Scientist: The target is a bacterial DUF1579 domain-containing protein: MRSLGFSLFVVLMSPFVSAQSHAHESQPQKSGAQESVDKAVPSDAQKSFDKLKTLAGSWEGHPKVVPPVPALDGKSAHVTFRVASRGHTLMHDLKIESIPDNPITMLVVDADRLLLTHYCDADNRPRMVGKMSADGKTVEFDFLDISGNVKPGHMHHAVFTFVDENHHIEEWTFMMPGDNPVRVRFDLERTKEANGAPGE

The starting minibinder is: MFLFSFEDVLKSTADGSVEEKIDALNEAFIKEAKELRESTREAGASEQVFQNLLEMLRRAYDRALEEILRAAQ

Folding the sequences together gives this model.
């Protein structure tokens, strides 16, 4: 059986190149564990989602609607963000004074996409894909698809603007039949009772 | 997302008869429909936009009427 210099050349080049790529400190050691598997470099979707999670807590403001809806003048809007499913989901809960509808929006990272699914009284389920701006100050959600009844219209677009830790802006577009948008802007201030009233 | 409610009418007429509640609801609907017509016209919105918003207002009216009738059972 003959094993001459050939084993030397293969062992030298293959192991070093493979070991160097394989031993890339970014993952194998720590990322083998379930909790550290997802760590190398966060995707743009994950970065955007992590920034949205900083909105967790309670917020208050007033709706500003285009075209104007005078019946909403002076009404309060209450927004709550809750991190759930051990950090994998973010729930957005909107209540407007005297309005029975209570829209819920669920945010997740699905593969390399930040997904938004909206649930409201229109009884449809529009989905949108979010992308953060280069300066990190906005996340814009563009329409992806929808299931359910489209006749009443549906939520179609949203923009979240991070002003500071206690202020953000939400701009929602509801698309009515005939491609007629109704846009609602909320200038939101964080309430000090982010997780509930004192003594809860 | 629906932008209209008659909850304030239901609260303000909570002790009224069914007929009093419906009369107040009808009056509120007419008032809000007129305001909506005026605001959409001032904003330069199309007739279709007005009709779409009016349909949302009608749905809010129907929900309030259903609540009045349900509570009367």
């Amino acid at each position: 059986m003959r094993s001459l210099g050939f084993s030397l050349f293969v062992v030298l080049m293959s192991p070093f190149v493979s070991a160097q790529s394989h031993a890339h400190e970014s993952q194998p050691q720590k990322s083998g564990a379930q909790e550290s598997v997802d760590k190398a470099v966060p995707s743009d979707a994950q970065k955007s989602f992590d920034k949205l999670k900083t909105l967790a807590g309670s917020w208050e403001g007033h709706p500003k609607v285009v075209p104007p809806v005078p019946a909403l003048d002076g009404k309060s809007a209450h927004v709550t963000f809750r991190v759930a499913s051990r950090g994998h989901t973010l729930m957005h809960d909107l209540k407007i004074e005297s309005i029975p509808d209570n829209p819920i929006t669920m945010l997740v990272v699905d593969a390399d996409r930040l997904l938004l699914t909206h649930y409201c009284d229109a009884d449809n389920r529009p989905r949108m894909v979010g992308k953060m701006s280069a300066d990190g100050k906005t996340v814009e959600f563009d329409f992806l698809d929808i299931s359910g009844n489209v006749k009443p219209g549906h939520m179609h677009h949203a923009v979240f603007t991070f002003v500071d830790e206690n202020h953000h802006i939400e701009e929602w577009t509801f698309m009515m039949p005939g491609d007629n948008p109704v846009r609602v802007r909320f200038d939101l201030e964080r309430t000090k009772e982010a997780n509930g009233a004192p003594g809860e | 997302m629906f932008l209209f409610s008659f909850e304030d009418v239901l609260k303000s007429t909570a002790d009224g008869s069914v007929e009093e509640k419906i009369d107040a609801l009808n009056e509120a609907f007419i008032k809000e429909a007129k305001e909506l017509r005026e605001s959409t016209r001032e904003a330069g919105a199309s007739e279709q936009v007005f009709q779409n918003l009016l349909e949302m207002l009608r749905r809010a009216y129907d929900r309030a009427l259903e609540e009045i009738l349900r509570a009367a059972q």

Colleague: Every structure and every effect on binding here comes from computation, not experiment.

Scientist: In the first trial, does S5V bind more strongly than the starting design, our reference?

Colleague: No, predicted binding weakens. Ser5, in the binder's N-terminal loop, hydrogen-bonds to the backbone of target Ser98 and rests against target Ile99. Valine has no hydroxyl to offer, which may be why the variant cannot be placed reliably.

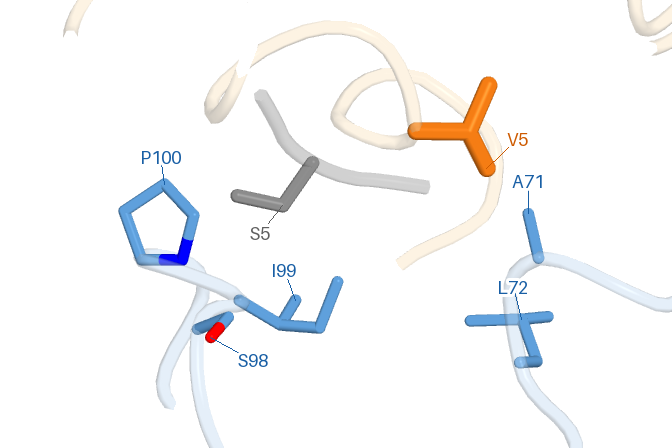
S5V near target Ser98 and Ile99, with the old side chain gray, the new one orange and target residues blue. Dashes in these pictures mark polar contacts in a single prediction; only those that persist from model to model count as bonds in the text.

Scientist: Is binding diminished with F2N, S5T and L53A together?

Colleague: Yes, sharply, in the prediction. Binder Phe2 normally lies against target Asp121 and Ala122, and Leu53, in helix 3, against target Pro67 and Met176. Two hydrophobic side chains go, although threonine keeps a hydroxyl at position 5. The binding mode becomes uncertain, and this trial cannot apportion blame.

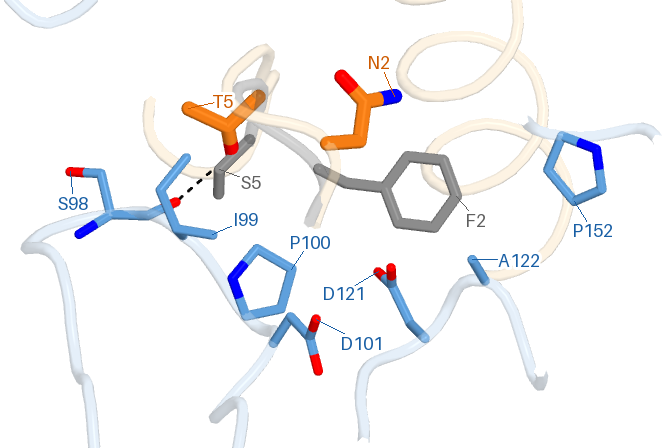
F2N and S5T near target Ser98, Ile99, Asp121 and Ala122.

Scientist: So if I introduce Q48M, does binding go down?

Colleague: No, it is predicted to hold steady. Gln48, in helix 3, hydrogen-bonds to target Asn180. Methionine leans on that residue instead, apparently an even trade.

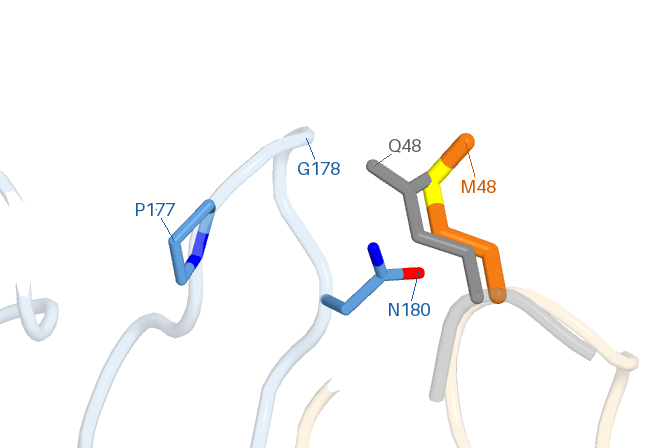
Q48M near target Pro177, Gly178 and Asn180.

Scientist: Does R63A weaken binding?

Colleague: No, computed binding looks unaffected. Alanine gives up the salt bridge from Arg63, in helix 3, to target Asp121 and makes no lasting contact. Such charge pairs often contribute little when water competes for them.

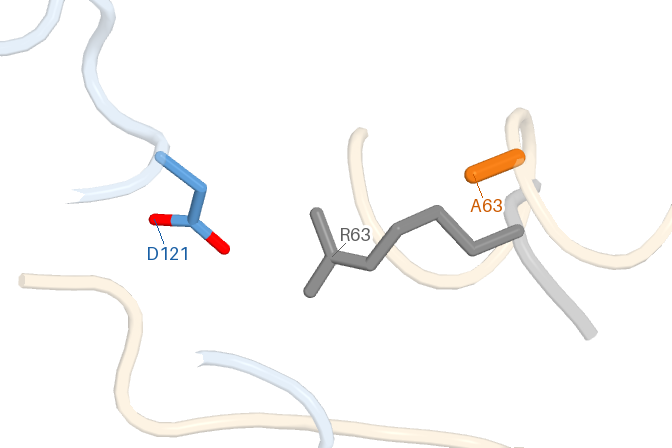
R63A beside target Asp121.

Scientist: Does E32L retain, exceed or fall short of the reference's binding?

Colleague: It is predicted to fall short. Glu32, in helix 2, only grazes target Ala71, and leucine finds no stable partner. Binder Met1 gains a backbone hydrogen bond to target Asp121, so the contacts do not explain the loss.

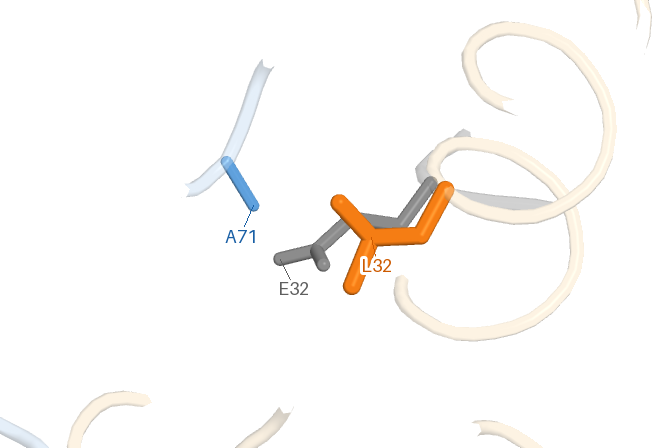
E32L beside target Ala71.

Scientist: Should L3D be considered a gain-of-binding variant?

Colleague: No, it loses much of its predicted binding and has no dependable placement. Leu3, in the N-terminal loop, sits against target Leu72. Putting a carboxylate in those hydrophobic surroundings is probably costly.

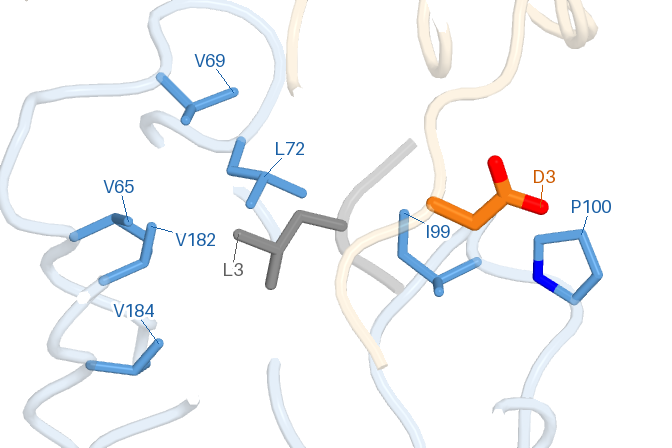
L3D among target Val69, Leu72, Val182 and Val184.

Scientist: Do M1L, L3K and S5W together bring stronger binding?

Colleague: No, modelled binding weakens greatly, leaving the arrangement unresolved. In the reference, binder Met1 contacts target Met155 and Val184. Leucine keeps it hydrophobic, but lysine brings charge to position 3 and tryptophan replaces the small hydroxyl side chain at 5. Either echoes an earlier loss, though neither is isolated.

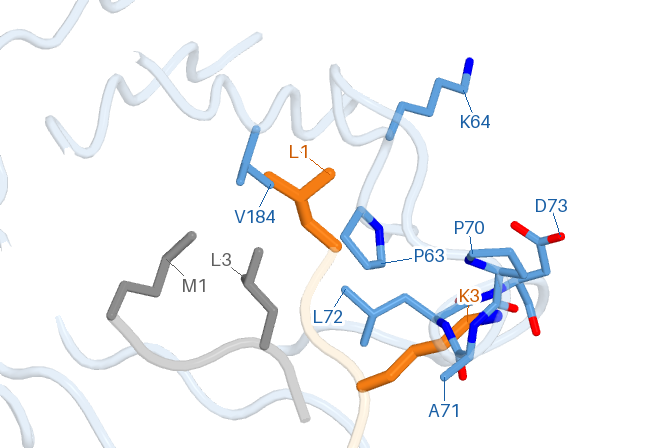
M1L and L3K, laid onto the earlier design's pose, with target Leu72, Asp73 and Val184.

Scientist: Is binding diminished in the L3F variant?

Colleague: No, it is predicted to be undiminished. Phenylalanine keeps target Leu72 and reaches target Phe174, Val182 and Val184, while binder Met1 picks up target Ile96, Pro103 and Cys120. The site seems to accept a larger hydrophobic group without rewarding it, so Leu3 stays.

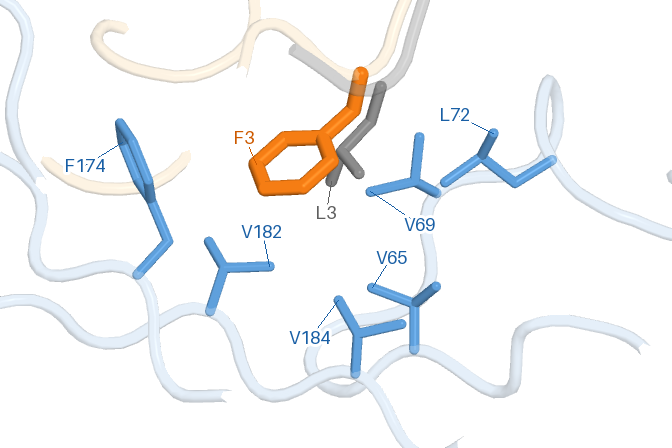
L3F among target Leu72, Phe174, Val182 and Val184.

Scientist: If I introduce V49S, N52Y and L53A, does binding go down?

Colleague: Yes, the prediction drops steeply, with no trustworthy docking. All lie in helix 3. Val49 normally touches target Pro67 and Asn180, while Asn52 touches target Met176 and hydrogen-bonds to the backbone of target Pro177. Lost hydrophobic bulk or a crowding tyrosine could be responsible. L53A also appeared in an earlier large loss.

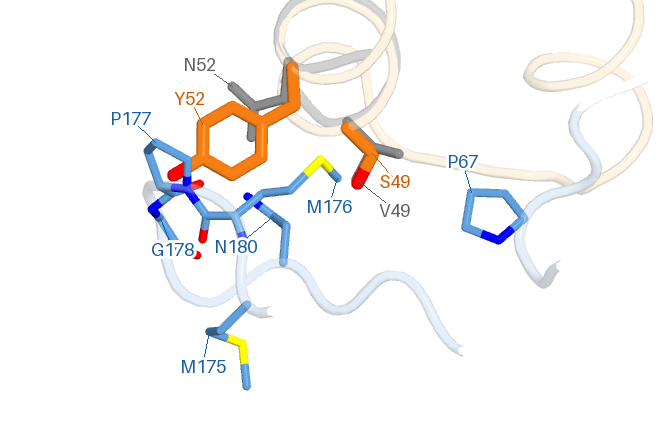
N52Y and V49S, laid onto the earlier design's pose, near target Pro67, Met176 and Asn180.

Scientist: Do D8P, Q48D and N52A weaken binding?

Colleague: No, binding looks unaffected in the model. Proline removes the salt bridge from Asp8, in helix 1, to target Lys75, and its hydrogen bond to target Ser98. Binder Asp48 only brushes target Asn180, and Ala52 contacts target Met176 and Asn180 without the bond to Pro177. Those polar links seem dispensable, though binder Phe2 and Leu53 may compensate by reaching target Pro152 and Val182, respectively.

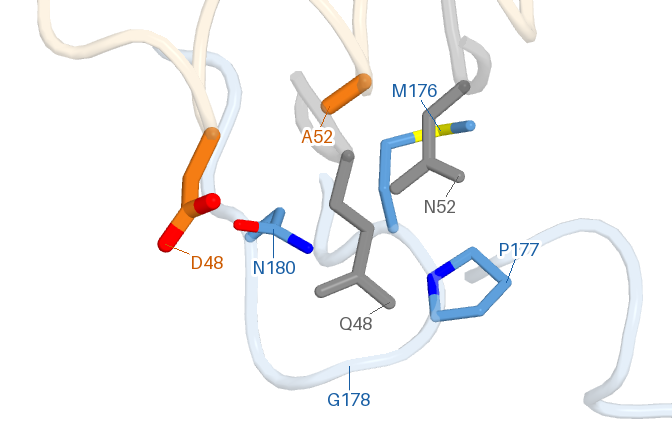
N52A and Q48D near target Met176, Pro177 and Asn180.

Scientist: How does L53A alone compare with the reference?

Colleague: Its predicted binding falls far short, and no convincing complex emerges. Alanine is probably too small to fill leucine's place against target Pro67 and Met176. This substitution could by itself account for both earlier losses that included it, though its companions are not thereby cleared.

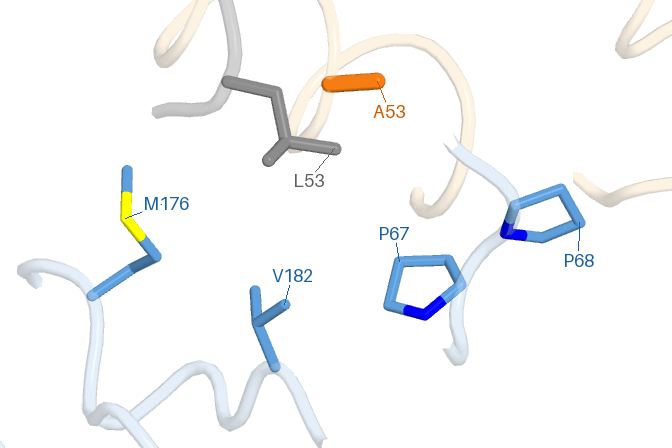
L53A near target Pro67, Met176 and Val182.

Scientist: Does combining M1F, N52A and M56Q make a gain-of-binding variant?

Colleague: No, the computed effect is neutral. Binder Phe1 keeps target Met155 and Val184, adding Phe174 and a backbone hydrogen bond to Asp101. Binder Ala52 still meets target Met176, but glutamine at 56, in helix 3, largely loses methionine's contact with it. Binder Thr40 and Ala45 now touch target Pro67. Gains and losses may cancel, and the starting design remains the reference.

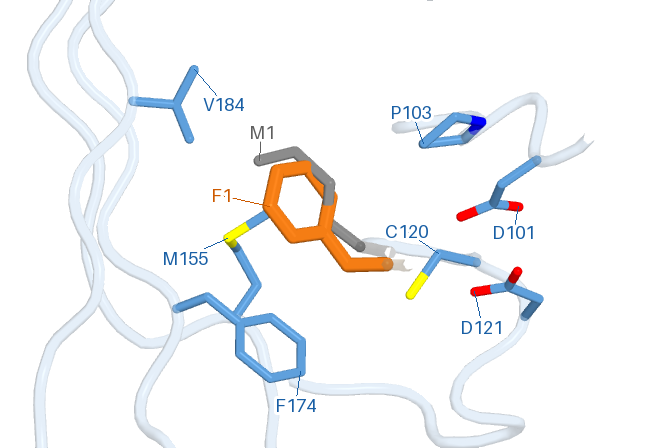
M1F near target Asp101, Met155, Phe174 and Val184.

Scientist: Does E32Q bring about stronger binding?

Colleague: Yes, stronger binding is predicted, and this becomes the reference. Glutamine skims target Ala71 just as glutamate does, while binder Glu35 gains contact with target Pro70. Given the leucine result, this peripheral position may prefer a neutral polar group, but its own contacts offer little explanation.

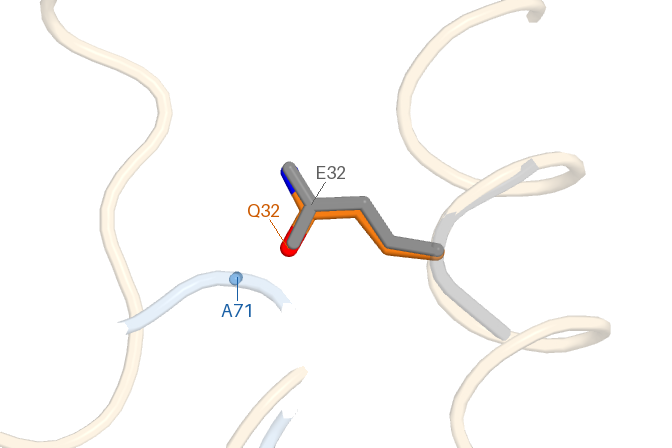
E32Q beside target Ala71.

Scientist: Is binding diminished when Q48S is added?

Colleague: No, predicted binding is enhanced, so Q48S is carried forward too. Serine keeps the hydrogen bond to target Asn180, and binder Asn52 switches its bond from the target's Pro177 backbone to Asn180. A short, neutral polar side chain may allow a snugger arrangement than glutamine or methionine does.

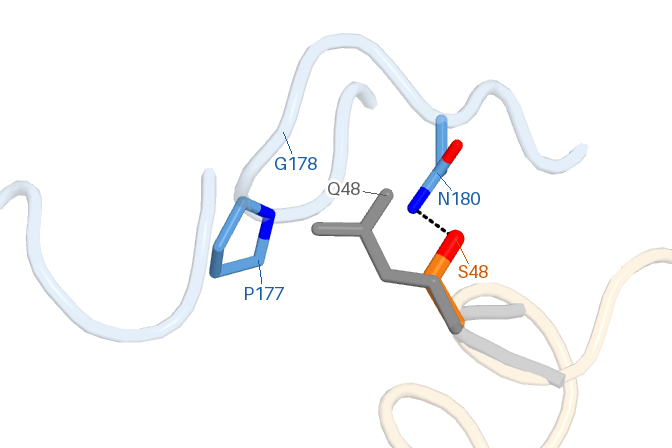
Q48S near target Pro177, Gly178 and Asn180.

Scientist: So if I introduce F2M, F4V and E7L, does binding go down?

Colleague: Yes, it drops heavily in the prediction. In this reference, binder Phe2 lies against target Ile96, Met155 and Val184. Methionine meets target Asp121 instead, while binder Met1 takes up Met155. Valine only grazes target Val69, Ala71 and Ile99, whereas Phe4 nestles against Val69. In helix 1, Leu7 keeps Glu7's contact with target Ser98 but loses Pro100. Looser loop packing is a plausible cause, though the substitutions are not separated.

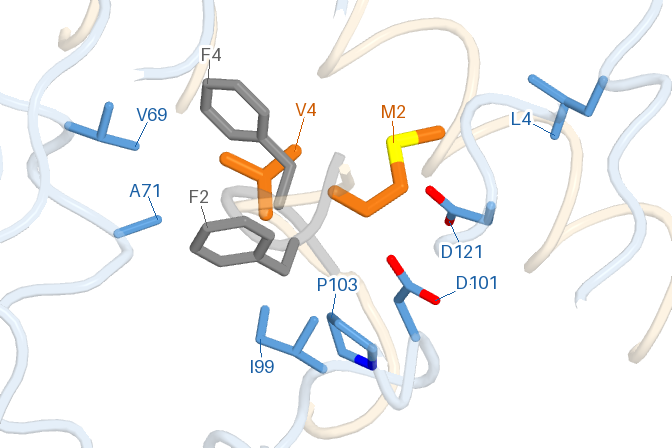
F2M and F4V near target Val69, Ala71, Ile99 and Asp121.

Scientist: Do T40M, A43Y and V49I weaken binding?

Colleague: No, they are predicted to strengthen it, and all join the reference. In helix 2, Met40 reaches target Pro67 where threonine has no persistent contact. Tyr43 covers target Val66, Pro67 and Pro68, where alanine scarcely reaches Pro68. Ile49, like valine, rests on target Asn180. Binder Phe4 also gains target Ala71, while Phe2 leaves target Ile96. Larger side chains probably suit these nonpolar proline rings, but the credit belongs to the set.

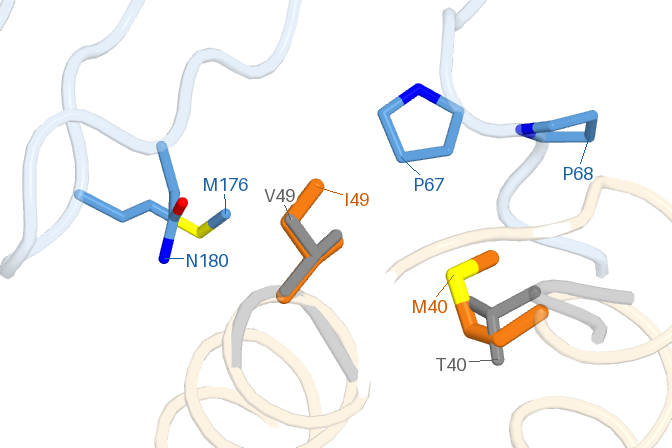
V49I and T40M near target Pro67, Pro68, Met176 and Asn180.

Scientist: Does F2M alone retain, exceed or fall short of this reference's binding?

Colleague: It is expected to retain it, so Phe2 stays. Phenylalanine now lies against target Asp121, and methionine moves to target Ile99, Pro100 and Asp101. That tolerance points toward F4V or E7L in the earlier loss, although the reference has since changed.

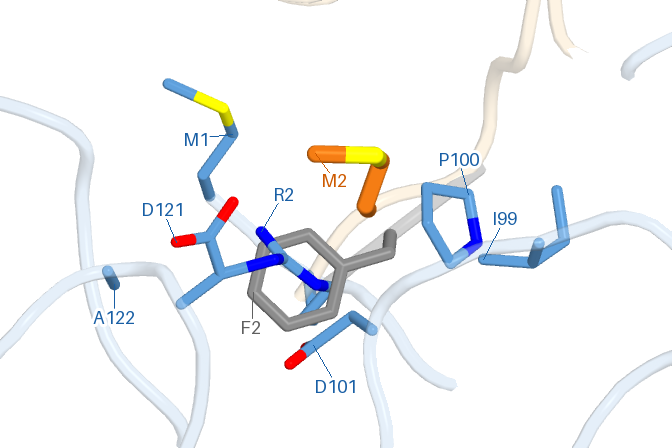
F2M near target Ile99, Pro100, Asp101 and Asp121.

Scientist: Which design is best overall?

Colleague: The one carrying E32Q, T40M, A43Y, Q48S and V49I, with a confidently modelled interface and far better predicted binding than the start: MFLFSFEDVLKSTADGSVEEKIDALNEAFIKQAKELRESMREYGASESIFQNLLEMLRRAYDRALEEILRAAQ

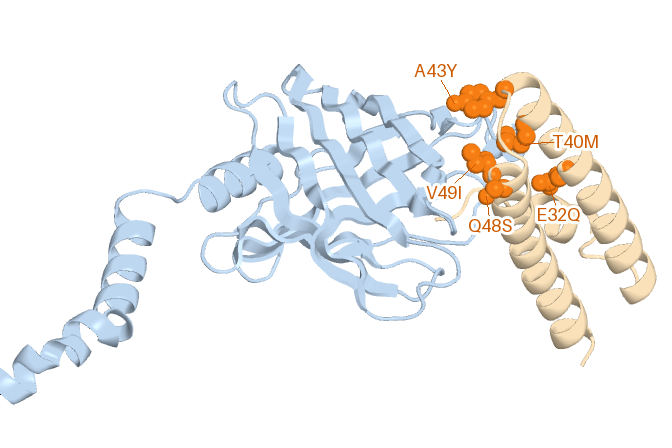
The final complex, with the target pale blue, the binder pale orange and side chains that differ from the start as orange spheres.

Scientist: What does this target want from a binder?

Colleague: The predictions favor hydrophobic anchors backed by a few well-placed polar groups. In the binder's N-terminal loop, they favor leucine or phenylalanine at 3 against target Leu72, serine at 5 for the target's Ser98 backbone and, less certainly, phenylalanine at 4 against target Val69. In helix 3, they favor Leu53 against target Met176 and Ser48 bonding to target Asn180. Met40, Tyr43 and Ile49 help as a group, the first two covering the target's proline-rich stretch, and glutamine is preferred at 32.

Binder positions 1 and 2 appear to accept other hydrophobic residues, and the salt bridges from Asp8 and Arg63 look optional. The predictions argue against charge at 3, valine at 5, leucine at 32, shrinking Leu53, and assuming that more contacts mean tighter binding.